# Nanobody mutations at a helical face of a HEAT repeat protein

A lysine, hydrogen-bonded by three backbone groups of the starting nanobody, marks the site on the target, a HEAT repeat-containing protein from Bacillaceae (possibly a single domain of it). All structures and binding effects here are computed and await experimental confirmation.

Target sequence: MKYEEIENNNNDYFIEQINSKDKENVVKGLLGLALYGSGFEFIQDTLVKFSKNEDENIRGIAILGFGHIARLYGKIDKDVVIPIVQNGLKKTKAKLLKDNQPQP

Starting nanobody: EVQLLESGGGEVQPGGSLRLSCAASGFTFSSYAMSWYRQAPGKQREWVSHISTGGGTDYAESVKGRFTISRDNAKNTLYLQMSSLRAEDTAVYYCARFGRDGSLKYDVWGQGTLVTVKP

Predicted starting complex, target first:
Amino acid sequence: MKYEEIENNNNDYFIEQINSKDKENVVKGLLGLALYGSGFEFIQDTLVKFSKNEDENIRGIAILGFGHIARLYGKIDKDVVIPIVQNGLKKTKAKLLKDNQPQP
Amino acid sequence: EVQLLESGGGEVQPGGSLRLSCAASGFTFSSYAMSWYRQAPGKQREWVSHISTGGGTDYAESVKGRFTISRDNAKNTLYLQMSSLRAEDTAVYYCARFGRDGSLKYDVWGQGTLVTVKP
Repeated sequence: MKYEEIENNNNDYFIEQINSKDKENVVKGLLGLALYGSGFEFIQDTLVKFSKNEDENIRGIAILGFGHIARLYGKIDKDVVIPIVQNGLKKTKAKLLKDNQPQP
Repeated sequence: EVQLLESGGGEVQPGGSLRLSCAASGFTFSSYAMSWYRQAPGKQREWVSHISTGGGTDYAESVKGRFTISRDNAKNTLYLQMSSLRAEDTAVYYCARFGRDGSLKYDVWGQGTLVTVKP
């Protein structure tokens, strides 16, 4: 009973969401995995992978996910994660500059 | 050519032990996170264990404390040491390479090795 309930609440549901063609489900799955999933190393590797996604919302939720797992697990691979976060901030600044330019 | 080849499966009594190996070739093994999956007859494939490039490990709750994933980057080999085996561990076991593209997938899979735990 405990075994079956634990398995039903494990990573499989979130992985299915992340593999969806629907970007909203991908975002929900990444957040769910970061907050409720099992396996720090798998979760961190997954967030690293999706932090490079072409969709800005998916990249953003992956970066937010690093914050969640750092808080929940008390650790993060700083050599891997810090460059990703810094690069994400650079892309956000460049986008804001483009979006705020006067329309030629 | 990128390949993964599992070995070490077989029949074992409940409570027994097996060590699975996964020989990797055709790619820089040390640059990839790796996982073991298993598929029992009539069931969906399920994740068993994960090892990051830096050697950090994760386990499914159902195998934690009984299975140990490891890697030998010098030999390009992934291992799964299984102990305290139970009937529900009967499955084909697959090793898989965690892809580095923009989607959550394992991009290379082995053919699998059968583990049978006799009742």

Numbering is sequential along each chain and follows no antibody scheme. The binder's CDR3 holds that lysine, target Lys49, and rests Leu104 on a hydrophobic patch of target Ile15, Ile18, Thr46 and Phe50. CDR2 meets target Glu41, Phe42 and Asp45. Each variant is compared with its parent, the best design so far.

## H50E+G102Y

According to the prediction, H50E+G102Y binds far worse than the parent. Binder His50 in CDR2 lies against target Glu41 and Phe42 and hydrogen-bonds to Asp45, while Gly102 in CDR3 skims the surface. The variant cannot be placed reliably. Glutamate is plausibly repelled by the two target acids, though the bulky tyrosine may contribute.

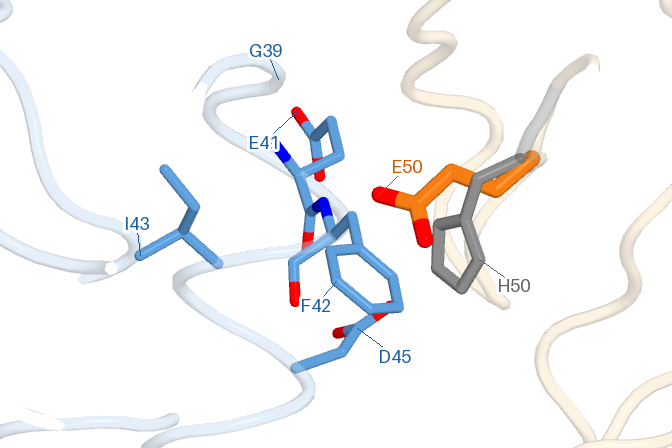
H50E is overlaid on the parent's pose near target Glu41, Phe42 and Asp45, with the old side chain gray, the new orange and target residues blue. The close-ups each come from a single predicted structure, whose polar contacts are dashed; the text goes by what most predictions agree on, which may be fewer bonds.

## G99R+D101W+L104F

Carrying G99R+D101W+L104F, the binder is expected to attach less firmly. In the parent, the backbones of Gly99 and Asp101 hold target Lys49, and binder Leu104 covers the hydrophobic patch. Three larger side chains may crowd CDR3, but there is no dependable pose to confirm this.

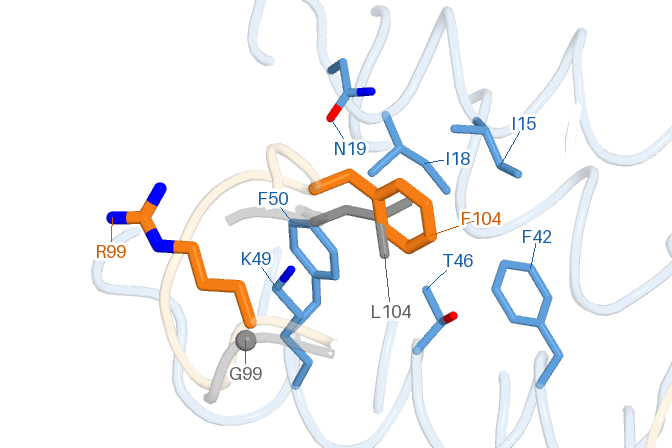
L104F and G99R are shown with target Ile15, Ile18, Lys49 and Phe50.

## L104P+K105I

The L104P+K105I pair greatly enhances predicted affinity. Binder Pro104 trades leucine's hydrophobic contacts for a backbone hydrogen bond to target Lys49. Binder Ile105, replacing a lysine with no lasting contact, settles against target Ile15, Ile18 and Phe42, its backbone bonding to Asn19. Coverage of the patch thus moves one position along CDR3, perhaps helped by proline's rigidity. This variant becomes the parent.

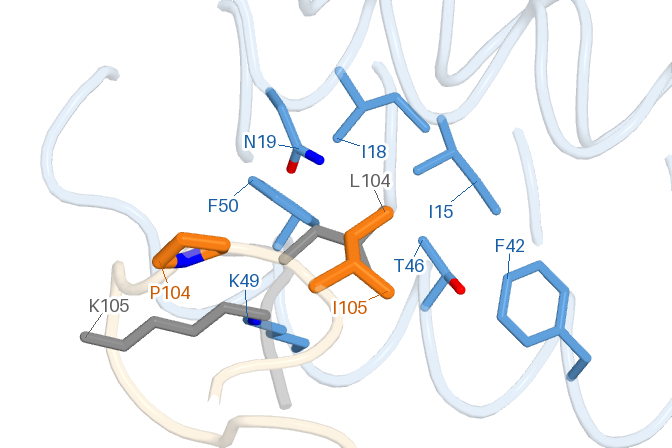
L104P and K105I are shown with target Ile15, Ile18, Asn19, Phe42 and Lys49.

## G56E+G99A

With G56E+G99A, affinity is predicted to decrease. Where CDR2 Gly56 only grazes target Glu41, glutamate presses a like charge against it, and binder Ser52 loses its hydrogen bond to that residue. Binder Ala99 also lacks glycine's backbone bond to target Lys49. Either change could explain the decline.

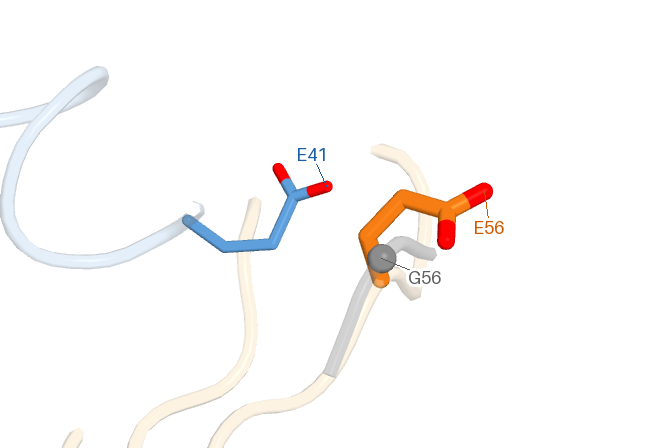
G56E is shown beside target Glu41.

## H50Q+D58K+F98V

Computed affinity following H50Q+D58K+F98V falls sharply. Besides His50, this replaces binder Asp58, which hydrogen-bonds to the backbone of target Phe40, Glu41 and Phe42, and binder Phe98, which spans target Phe42, Asp45, Thr46 and Lys49. No reliable pose emerges, possibly because lysine cannot accept aspartate's hydrogen bonds and valine covers less surface than a ring.

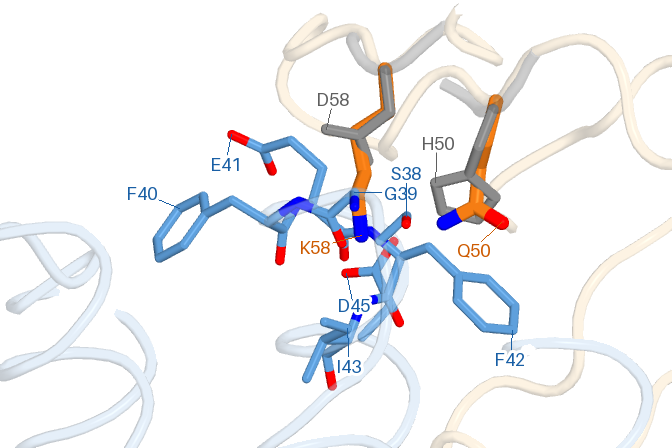
D58K and H50Q are overlaid on the parent's pose near target Phe40, Glu41, Phe42 and Asp45.

## S52N+R100L+I105L

For S52N+R100L+I105L, modelled binding is about on par with the parent's. Binder Asn52 keeps the hydrogen bond to target Glu41, and binder Leu100, like arginine, hardly meets target Lys49. Binder Leu105 retains target Ile15, Phe42 and Asn19, losing Ile18 but adding a backbone bond to Lys49. The essential chemistry appears conserved, and the parent is retained.

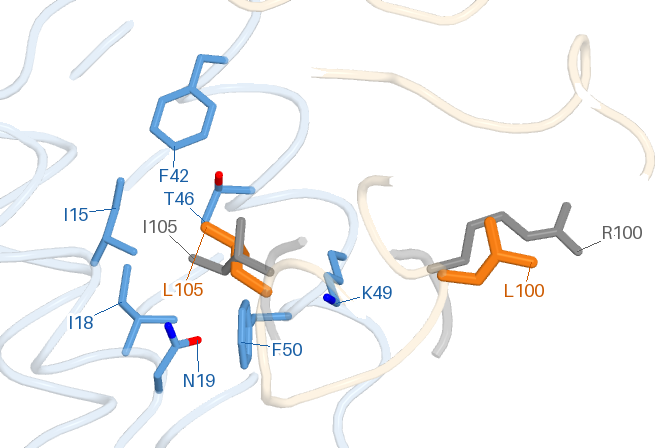
I105L and R100L are shown with target Ile15, Ile18, Phe42 and Lys49.

## H50K+G56R

The prediction has H50K+G56R binding far worse than the parent. Positive charges in CDR2 might seem suited to target Glu41 and Asp45, yet the variant finds no convincing placement. Since variants with glutamate, glutamine and lysine at binder position 50 all fare badly, histidine's shape and hydrogen bonding may matter more than charge, although none is tested alone.

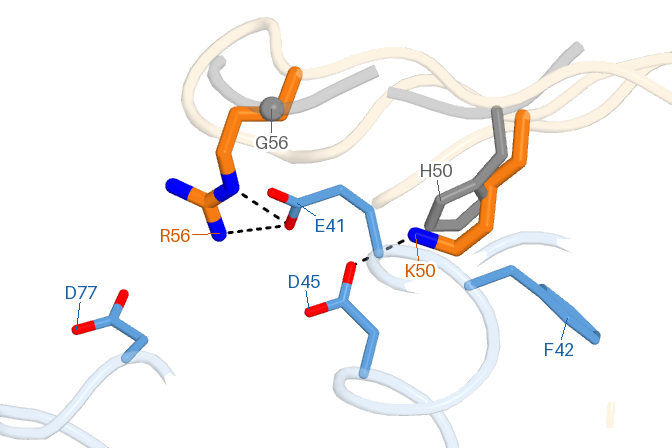
H50K and G56R are shown with target Glu41, Phe42, Asp45 and Asp77.

## F98L+I105N

Carrying F98L+I105N, the binder is predicted to attach much less firmly. Of phenylalanine's four target partners, binder Leu98 keeps only Asp45. Binder Asn105 preserves the backbone bond to target Asn19 but leaves Ile15, Ile18 and Phe42. Reduced nonpolar burial at both CDR3 positions is the likely cost.

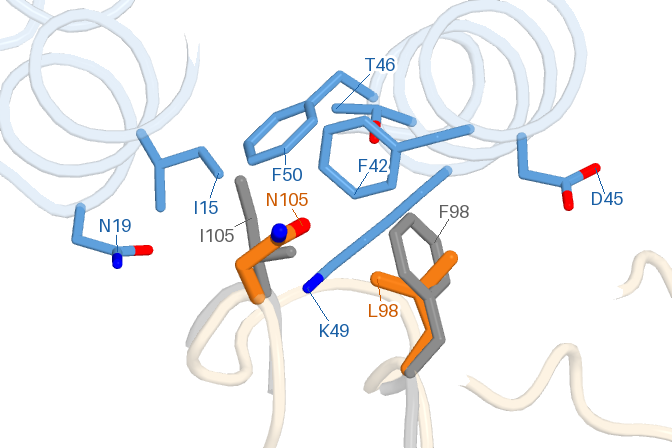
I105N and F98L are shown with target Ile15, Asn19, Phe42 and Asp45.

## G99T+R100Y+Y106D

The G99T+R100Y+Y106D combination enhances computed affinity. Binder Tyr100, replacing a scarcely engaged arginine, hydrogen-bonds to target Asp45 and lies along Val48 and Lys49. Binder Thr99 keeps the backbone bond to that lysine. Binder Asp106 gives up tyrosine's contact with target Phe42, which framework Trp47 now reaches. The gain cannot be assigned to one mutation, and all three pass into the new parent.

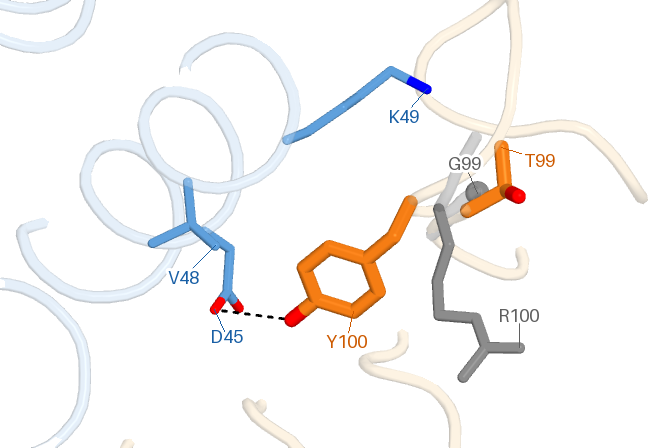
R100Y and G99T are shown with target Asp45, Val48 and Lys49.

## D58H+F98H+P104L

With D58H+F98H+P104L, affinity is expected to drop steeply. The binder loses the carboxylate that grips the target backbone, takes a more polar ring at position 98, and gives up a proline now resting on target Asn19. Any of these could matter, and the pose is too uncertain to separate them.

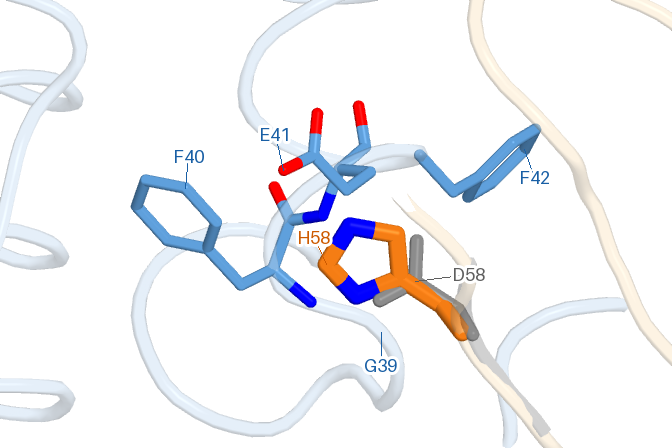
D58H is overlaid on the parent's pose near target Gly39, Phe40, Glu41 and Phe42.

## S31G+Y100R

Predicted affinity following S31G+Y100R is roughly maintained. Position 31 in CDR1 has no persistent contact either way. Binder Arg100 forfeits tyrosine's interactions with target Asp45 and Val48, but new hydrogen bonds from binder Ser103 and Ile105, to target Ile18 and Lys49 respectively, may compensate. The tyrosine seems dispensable, though the parent stays unchanged.

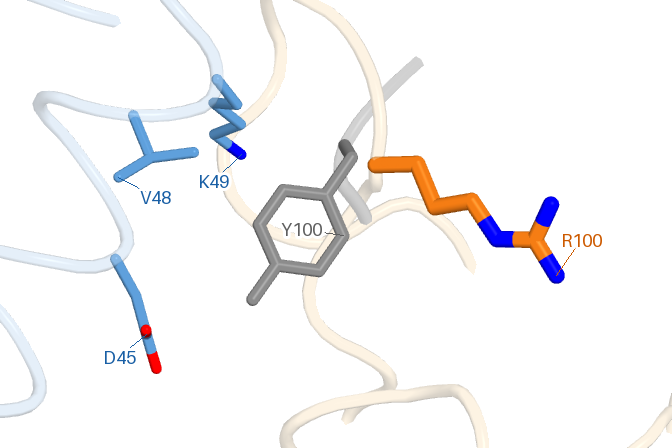
Y100R is shown with target Asp45, Val48 and Lys49.

## T99G+Y100R+S103Y

For T99G+Y100R+S103Y, modelled binding is stronger than the parent's. Binder positions 99 and 100 revert, keeping the backbone bond to target Lys49 but shedding the tyrosine contacts. Where binder Ser103 only brushes that lysine, Tyr103 reaches target Ile18, Lys21, Val26 and Phe50. This wider, mostly nonpolar contact probably drives the gain, although it is not isolated. The variant becomes the parent.

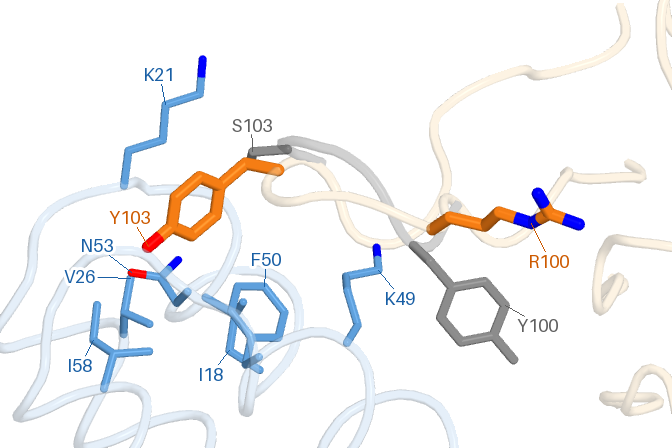
S103Y and Y100R are shown with target Ile18, Lys21, Val26, Lys49 and Phe50.

## G99T+G102D+I105G

According to the prediction, G99T+G102D+I105G binds far worse than the parent. Binder Gly105 loses isoleucine's hold on the hydrophobic patch, and all three positions lose backbone bonds to target Lys49. A new hydrogen bond from binder Asp102 to target Asn53 apparently cannot compensate. Since an earlier parent accommodates Thr99, the other two mutations are likelier causes.

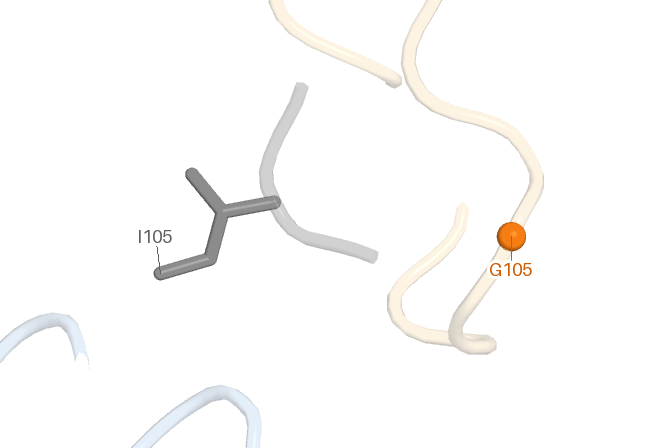
I105G is shown with the parent overlaid on the new pose and no target residue near enough to draw.

## D58T+I105R

Carrying D58T+I105R, the binder is expected to attach far less firmly. Binder Thr58 touches target Gly39 and Phe42 but makes none of aspartate's hydrogen bonds. Binder Arg105 merely skims target Asn19, its charge presumably ill suited to the hydrophobic patch. Framework Glu46 also approaches the like-charged target Asp12.

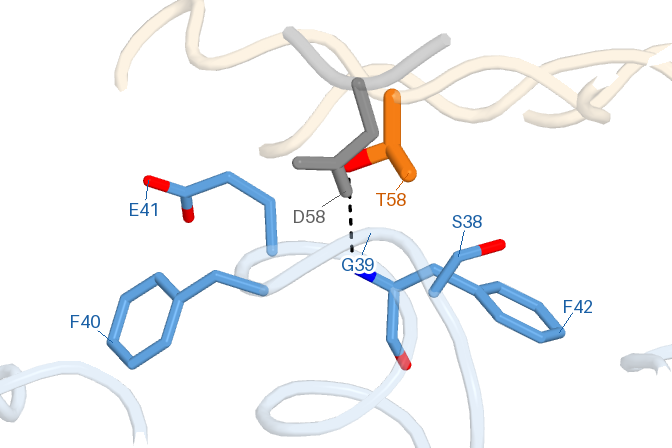
D58T is shown with target Gly39, Phe40, Glu41 and Phe42.

## G102S+Y103K

The G102S+Y103K pair is about neutral for predicted affinity. Binder Ser102 keeps the backbone bond to target Lys49, touches Phe50 and hydrogen-bonds to Asn53. Binder Lys103 still lies against target Ile18 and Phe50 and bonds to the Ser20 backbone, so its long aliphatic stem may partly replace the ring. The parent is retained.

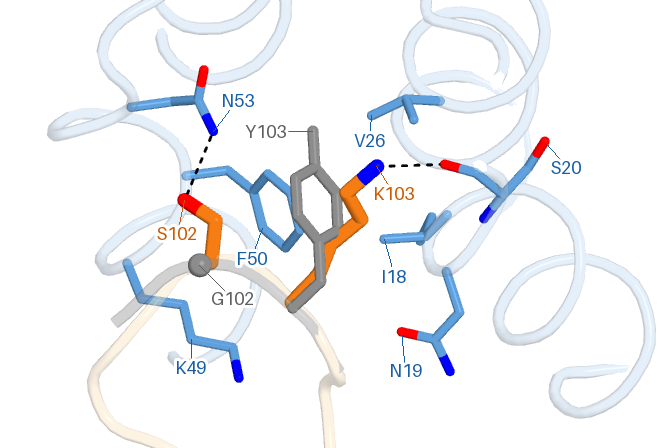
Y103K and G102S are shown with target Ile18, Ser20, Phe50 and Asn53.

## G99F+G102A+Y103N

With G99F+G102A+Y103N, affinity is predicted to decrease greatly. Binder Ala102 keeps its backbone bond to target Lys49, but binder Phe99 only leans on that lysine, and binder Ile105 loses its bond to it. The short, polar Asn103 of the binder hardly reaches the target. Lost packing and a looser hold on the lysine probably both contribute.

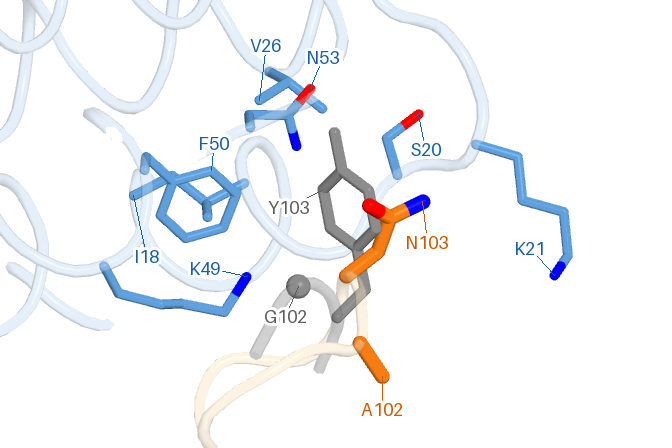
Y103N and G102A are shown with target Ile18, Val26, Lys49 and Phe50.

## S103Y+L104P+K105I+Y106D

The best design overall is the T99G+Y100R+S103Y variant, predicted to bind far better than the starting nanobody. Its net mutations, S103Y+L104P+K105I+Y106D, all lie in CDR3.

Final sequence: EVQLLESGGGEVQPGGSLRLSCAASGFTFSSYAMSWYRQAPGKQREWVSHISTGGGTDYAESVKGRFTISRDNAKNTLYLQMSSLRAEDTAVYYCARFGRDGYPIDDVWGQGTLVTVKP

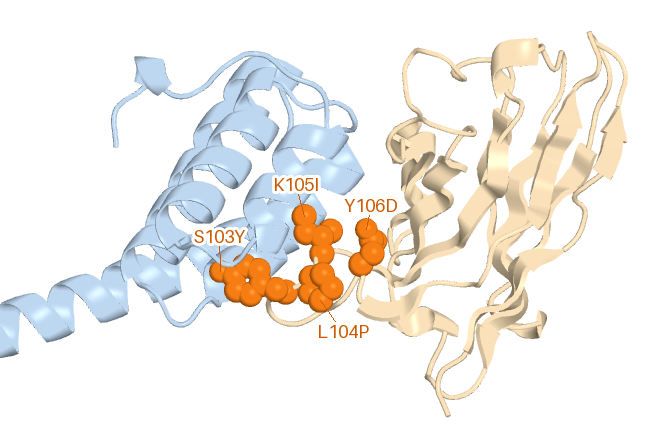
The final complex shows the target in pale blue and the binder in pale orange, with side chains that differ from the start as orange spheres.

The predictions favor a binder that offers backbone hydrogen bonds to target Lys49 while covering the neighboring hydrophobic surface. Binder position 105 calls for isoleucine or leucine against target Ile15 and Phe42. Binder position 103 suits a side chain long enough to reach target Ile18 and Phe50, either tyrosine or, alongside Ser102, lysine. Binder position 100 is permissive.

The predictions also favor keeping binder Phe98 across the target helix, binder His50 beside target Asp45, and binder Asp58 against the backbone of target residues 40 to 42. They disfavor charged replacements at binder positions 50 and 56, glycine or polar residues at 105, a short polar residue at 103, and large side chains at 99. Because every variant combines mutations, each of these preferences remains an inference.